# A minibinder against nucleoid-associated protein SAV_4556

Target sequence: MIPGGGQPNMQQLLQQAQKMQQDLANAQEELARTEVEGQAGGGLVKATVTGSGELRALVIDPKAVDPEDTETLADLVVAAVQAANENAQALQQQKLGPLAQGLGGGGIPGLPF

Starting binder sequence: SDLEELLRALKDDGGLSVVIGIVLANVAQKPEGETITVEVAGVEFEVDSSNLEDVAKRIWEKIAEEIAKKKKSS

Here is the predicted structure of the unmutated complex.
Amino acid sequence: MIPGGGQPNMQQLLQQAQKMQQDLANAQEELARTEVEGQAGGGLVKATVTGSGELRALVIDPKAVDPEDTETLADLVVAAVQAANENAQALQQQKLGPLAQGLGGGGIPGLPF
Amino acid sequence: SDLEELLRALKDDGGLSVVIGIVLANVAQKPEGETITVEVAGVEFEVDSSNLEDVAKRIWEKIAEEIAKKKKSS
């Protein structure tokens, strides 16, 4: 058990917290190097972000460029980036959800925070 | 200057300035050595903090070319 201590539960909690912090850091590093894609306009604009939400690539098809309607190009870019971010959030829940179950006892992935 | 006149013309078209602004804002936040790849009409540009001004100008000119081509052909 814990030597010299009158508080074995406190030392156990500290060890669990340290392991959880390490597991979270590892999951966040994996997210930062994982890429997901979003599309808009049937693929006319494609955005790639990391699992942490950092933009890595943007591909614009010439069909997305309409000189009489440049607002549509902007809408497609925003929508593609939003779709990529939604996929990144889903990936975050997949990677972090099991870890969050151990942090506060919610039993619901991602919600003890 | 020519860049200022281009920006003024594209500002009147509104949507294009949003696209360029998104690219520039994301590159400005990146650490040195990390890049964003932008492909417009099959032409690929790799943007980082060391070439930001030069490459952003080239991306802007490529999009403006695509707009000008479509105004003539439509």

The site on SAV_4556 comprised a strand (Arg56 to Ile60) preceded by Glu54 and Leu55, a stretch bearing Pro62, Val65 and Pro67, and a helix presenting residues from Thr70 to Val78. The 74-residue binder paired its first strand with the target strand, laid its second helix against the target helix, and reached Pro67 with its third.

All structures and outcomes were computed, and none was measured. Each mutant carried replacements in the binder and was compared with the current lead, initially the starting design.

## The paired strand and its flanks

If p.Lys30Ile/p.Val40Ala went ahead, the current lead was predicted to remain by far the better binder. Lys30 had hydrogen-bonded to the backbone of target Leu55, despite the like charge of Arg56 nearby, while Val40 had grazed target Ile60. The mutant could not be placed reliably. Isoleucine's side chain cannot donate that bond, but either replacement may have been responsible.

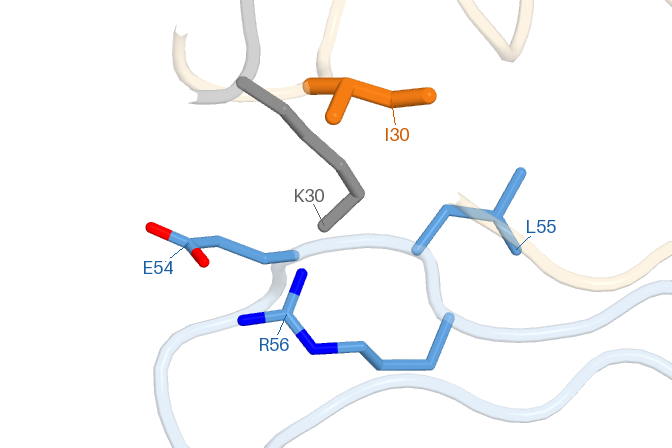
Binder p.Lys30Ile beside target Glu54, Leu55 and Arg56, with the old side chain gray, the new one orange and target residues blue. Only one of the repeated predictions is pictured each time, with dashes for its possible hydrogen bonds; the discussion ignores those that don't recur across predictions.

The predicted binding verdict on p.Asn26Ile/p.Ala41Met was much worse. Asn26 had rested on target Leu55, and Ala41 had joined backbones with target Ile60 while touching Pro62. No dependable arrangement emerged, possibly because methionine crowded the loop after the binder's strand.

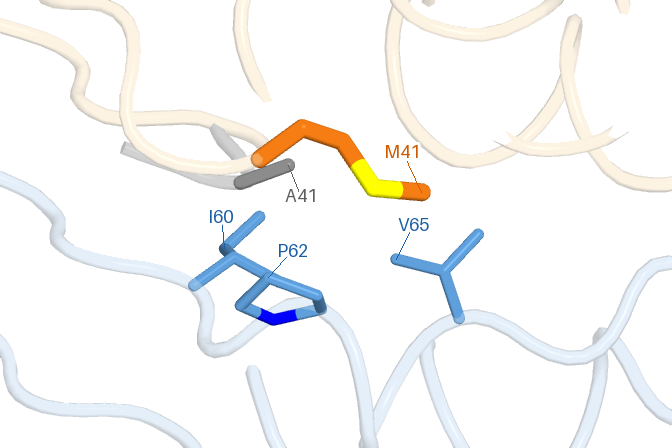
Binder p.Ala41Met near target Ile60, Pro62 and Val65.

With p.Val38Pro/p.Glu39Asp, the target was expected to be held far more weakly. Val38 had only brushed target Leu58, but Glu39 had formed backbone hydrogen bonds with target Leu58 and Ile60. The mutant's placement was uncertain. Proline lacks an amide hydrogen and aspartate forms strands poorly, so either could have disturbed the pairing.

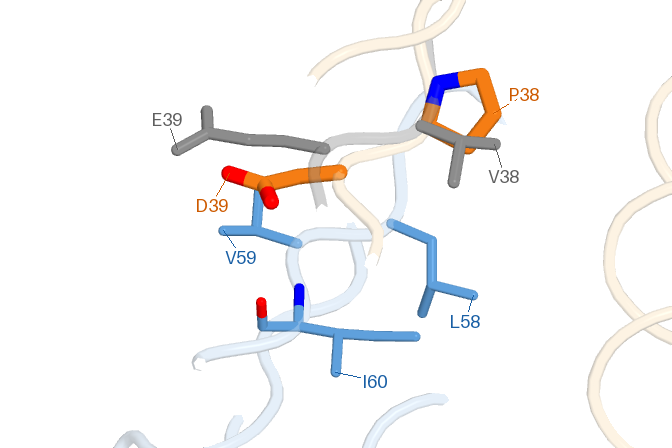
Binder p.Val38Pro/p.Glu39Asp, overlaid on the earlier pose, beside target Leu58, Val59 and Ile60.

Against p.Ile36Val/p.Ala41Trp, the current lead remained much the better predicted binder. Strand residue Ile36 had leaned on target Leu55, and the mutant found no convincing fit. A shorter side chain at 36, a bulky ring near target Pro62, or both could explain this.

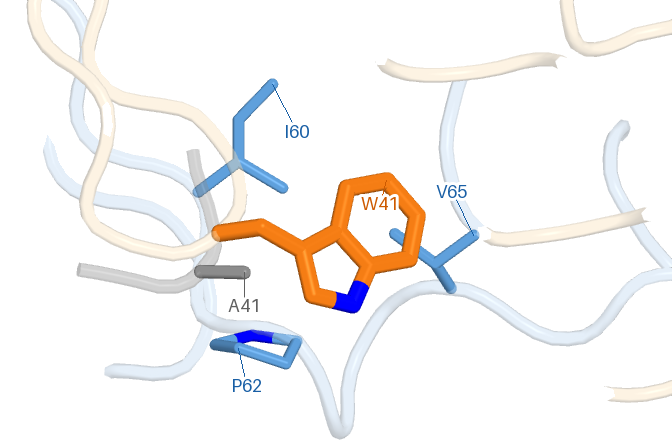
Binder p.Ala41Trp near target Ile60, Pro62 and Val65.

For p.Ala41Leu/p.Glu66Asn, computed binding worsened. Glu66, in the third helix, had scarcely reached target Pro62 and Val65, and the new contacts could not be trusted. Another enlargement at 41 had fared badly, suggesting limited room, although none was tested alone.

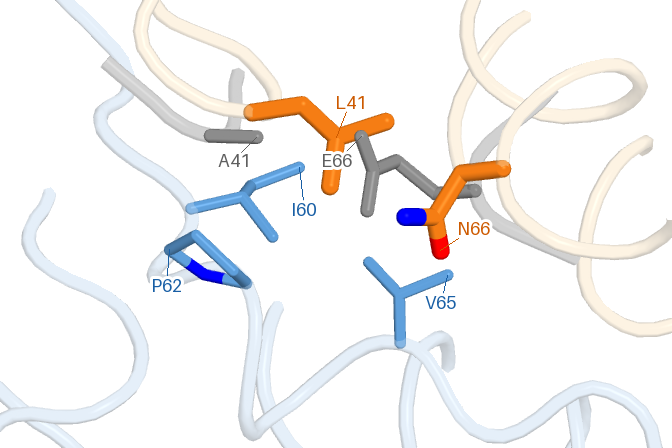
Binder p.Ala41Leu/p.Glu66Asn near target Ile60, Pro62 and Val65.

## Around the binder's helices

With p.Gly14Asn, the target was predicted to be held about equally tightly. This second-helix position exchanged a marginal contact with target Thr70 for one with Glu71, apparently contributing little either way. The replacement was not kept.

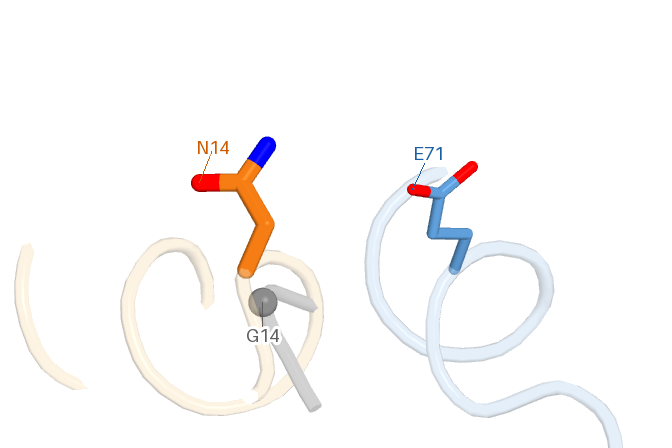
Binder p.Gly14Asn beside target Glu71.

If p.Gly14Asn/p.Asn26Trp went ahead, the current lead was expected to stay far superior. The complex could not be modelled with confidence. Since Asn14 alone had been tolerated, suspicion fell on tryptophan, perhaps too large for the space where Asn26 had met target Leu55.

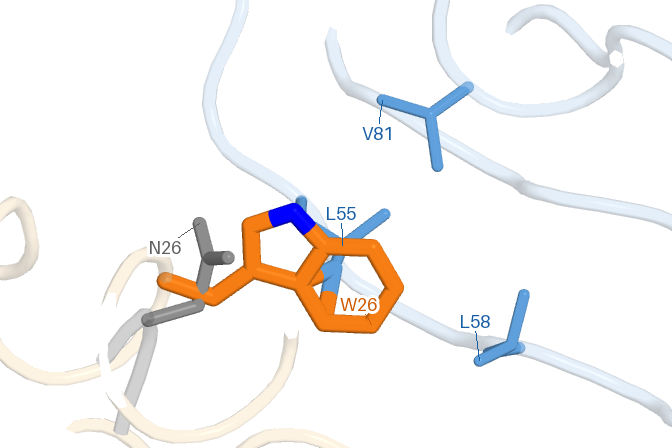
Binder p.Asn26Trp near target Leu55, Leu58 and Val81.

The verdict on p.Asp13Gly/p.Glu66Arg was poorer predicted binding. Glycine removed the loop side chain that had touched target Thr70, while arginine reversed the charge at 66. Without a credible docked structure, the cause remained open.

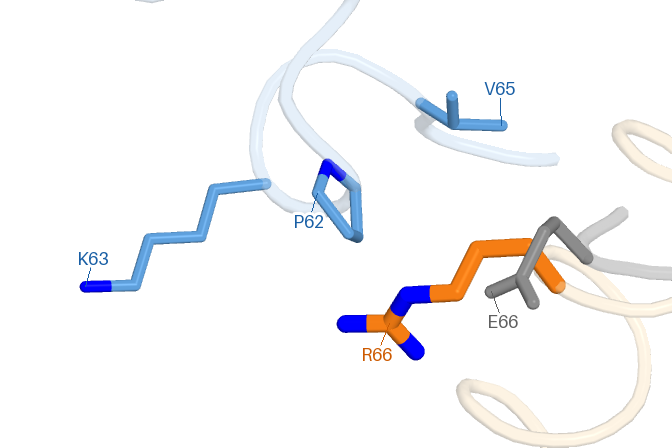
Binder p.Glu66Arg near target Pro62, Lys63 and Val65.

## Facing the target's strand and helix

With p.Ile36Leu, the target was predicted to be held far more tightly. Whereas isoleucine had contacted target Leu55, leucine also reached Arg56 and Ala57, and binder Glu66 settled against target Val65. Moving the branch point away from the backbone probably improved the fit without adding bulk. This mutant became the current lead.

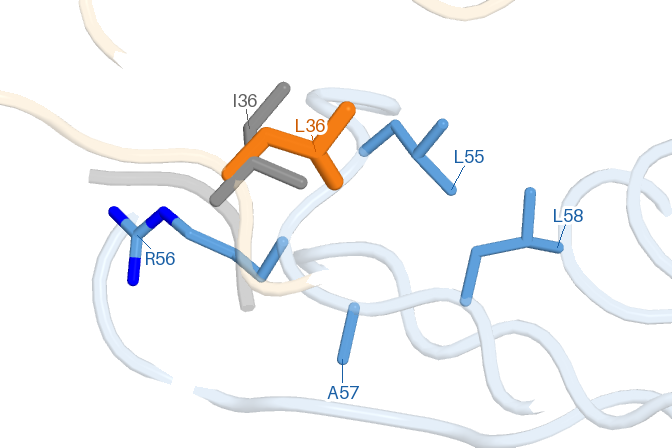
Binder p.Ile36Leu beside target Leu55, Arg56, Ala57 and Leu58.

The mutant p.Val18Arg/p.Glu39Ile was predicted to outperform the current lead. In the second helix, Arg18 preserved valine's contact with target Ala74 and added salt bridges to Glu71 and Asp75. Binder Gly15 gained a backbone hydrogen bond to target Glu71, while Ile39 retained the strand pairing and the contact with target Val59. Charge complementarity was a plausible explanation, though not an isolated one. Both replacements were carried forward.

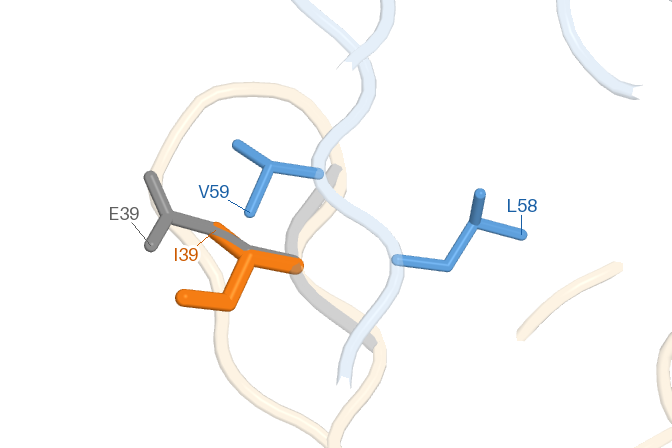
Binder p.Glu39Ile beside target Leu58 and Val59.

For p.Arg18Pro, modelled binding worsened sharply. The salt bridges vanished and target Ala74 was hardly touched. Binder Gly15 lost its bond to target Glu71, and binder Ile63 its contact with target Leu73. Besides removing the charge, proline probably distorted the helix.

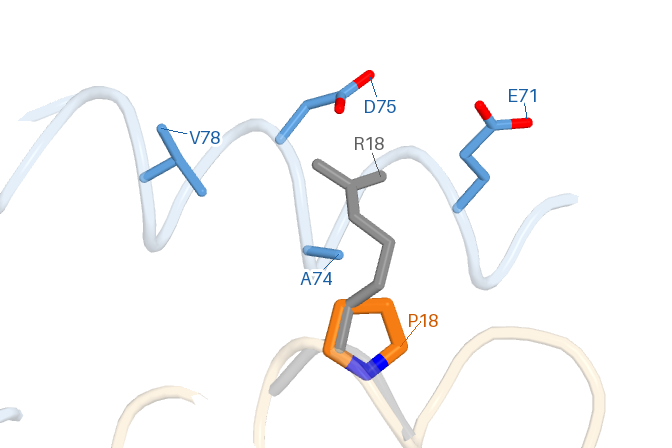
Binder p.Arg18Pro near target Glu71, Ala74, Asp75 and Val78.

With p.Thr37Ile/p.Lys71Arg, the expected hold on the target was about the same. Ile37 preserved the bonds to target Arg56 and Leu58, which involved only backbone atoms. In the third helix, Arg71 still lay against target Pro67 and added a hydrogen bond to its backbone, without evident net benefit. Neither replacement was kept.

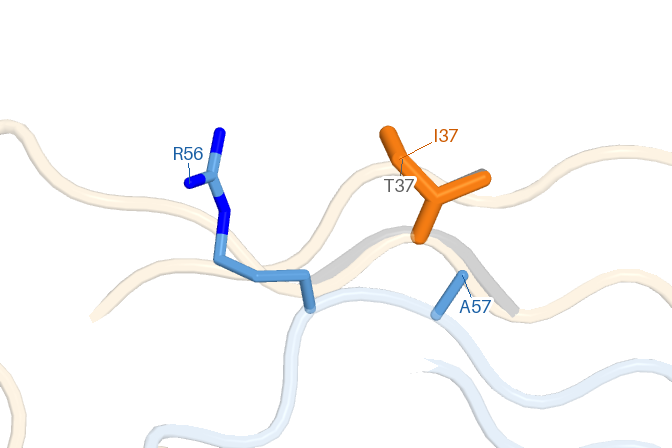
Binder p.Thr37Ile beside target Arg56 and Ala57.

The mutant p.Leu16Gln/p.Ile39Glu roughly matched the current lead in predicted binding. Gln16, in the second helix, touched target Thr70 as leucine had, and Glu39 maintained the pairing. Binder Glu66 gained contact with target Pro62 as binder Ile67 lost target Val65. Tolerance of the reversion at 39 pointed toward Arg18 as the source of the earlier gain. The lead was unchanged.

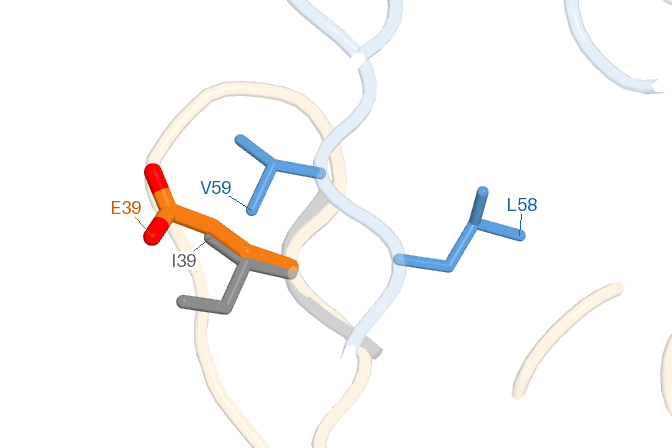
Binder p.Ile39Glu beside target Leu58 and Val59.

The computed binding verdict on p.Leu16Val/p.Val38Thr was worse. Position 16 still met target Thr70, position 38 still skimmed target Leu58, and the shifts at binder 66 and 67 repeated those of the preceding mutant. Contacts therefore did not explain the loss. Valine's low helix propensity or threonine's polarity might have unsettled the fold.

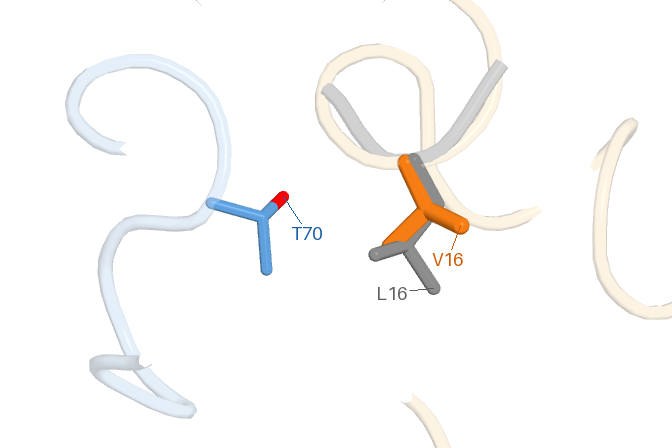
Binder p.Leu16Val beside target Thr70.

## The third helix and the interface rim

With p.Ile67Thr, the target was predicted to be held more weakly. Threonine still touched target Val65 and Pro67, and binder Lys70 gained contact with Val65, but binder Ile63 lost target Leu73. A smaller, polar side chain presumably suited this nonpolar patch less well.

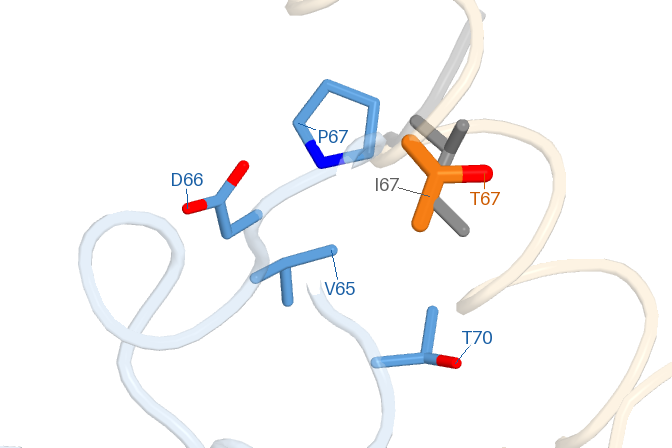
Binder p.Ile67Thr near target Val65, Asp66, Pro67 and Thr70.

If p.Glu66Leu/p.Ser74Gln went ahead, the current lead was expected to be outperformed. Leu66 packed against target Pro62, which glutamate had only grazed. Terminal Gln74 brushed target Pro67 and Glu68, where serine had made no lasting contact. Covering the nonpolar proline ring may have helped, but the replacements were not separated. Both were kept.

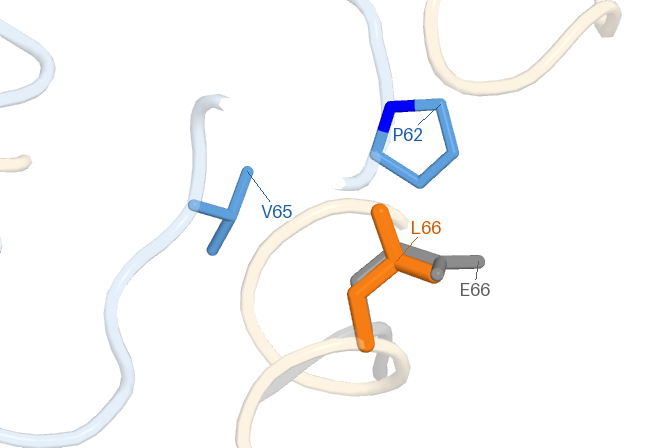
Binder p.Glu66Leu beside target Pro62 and Val65.

For p.Leu16Glu/p.Lys71Arg, predicted binding held steady. Both positions kept their packing and added hydrogen bonds, Glu16 to target Thr70 and Arg71 to the backbone of target Pro67. Binder Gly15 also bonded to Thr70 and binder Leu66 reached target Val65, but binder Asp13 lost its bond and packing with Thr70. Gains and losses may have cancelled, and the lead stood.

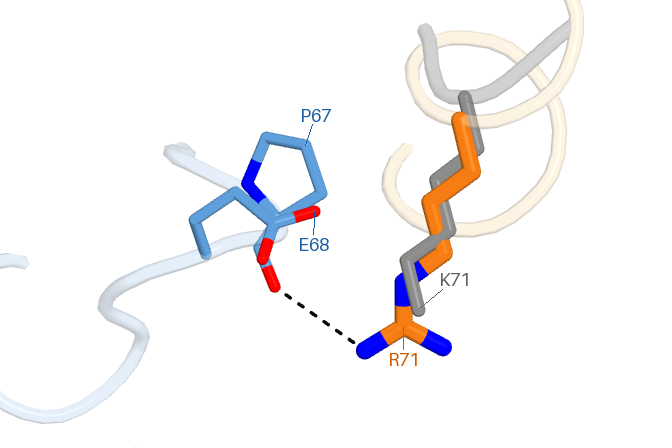
Binder p.Lys71Arg beside target Pro67 and Glu68.

## The whole interface

The best design carried p.Val18Arg/p.Ile36Leu/p.Glu39Ile/p.Glu66Leu/p.Ser74Gln and was predicted to bind far better than the start, with a confidently modelled interface.

Final sequence: SDLEELLRALKDDGGLSRVIGIVLANVAQKPEGETLTVIVAGVEFEVDSSNLEDVAKRIWEKIAELIAKKKKSQ

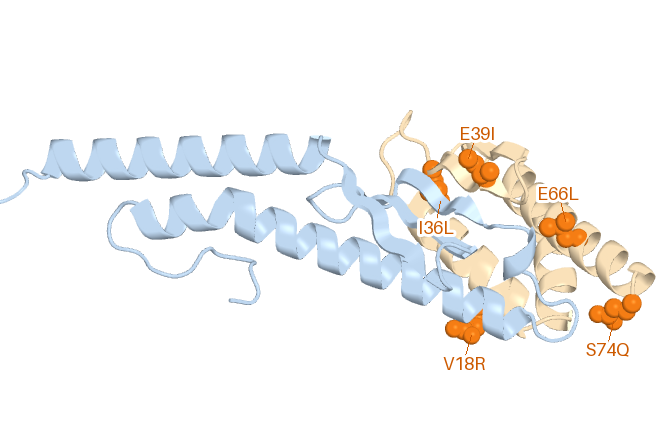
The final complex, with the target pale blue, the binder pale orange and side chains differing from the start as orange spheres.

The predictions favored a binder strand paired through the backbones of residues 37, 39 and 41, with some side-chain freedom at 37 and 39. Leucine at 36, covering target Leu55 to Ala57, gave the clearest single gain. They also favored arginine at 18 opposite target Glu71 and Asp75, isoleucine at 67 against target Val65 and Pro67, and probably leucine at 66 on target Pro62. Extra hydrogen bonds from binder positions 16 and 71 brought no net advantage.

The predictions disfavored proline at 18 and threonine at 67. On the weaker evidence of paired replacements, they also argued against proline in the strand, bulky side chains at 26 or 41, and giving up the contacts of binder Asp13 and Lys30.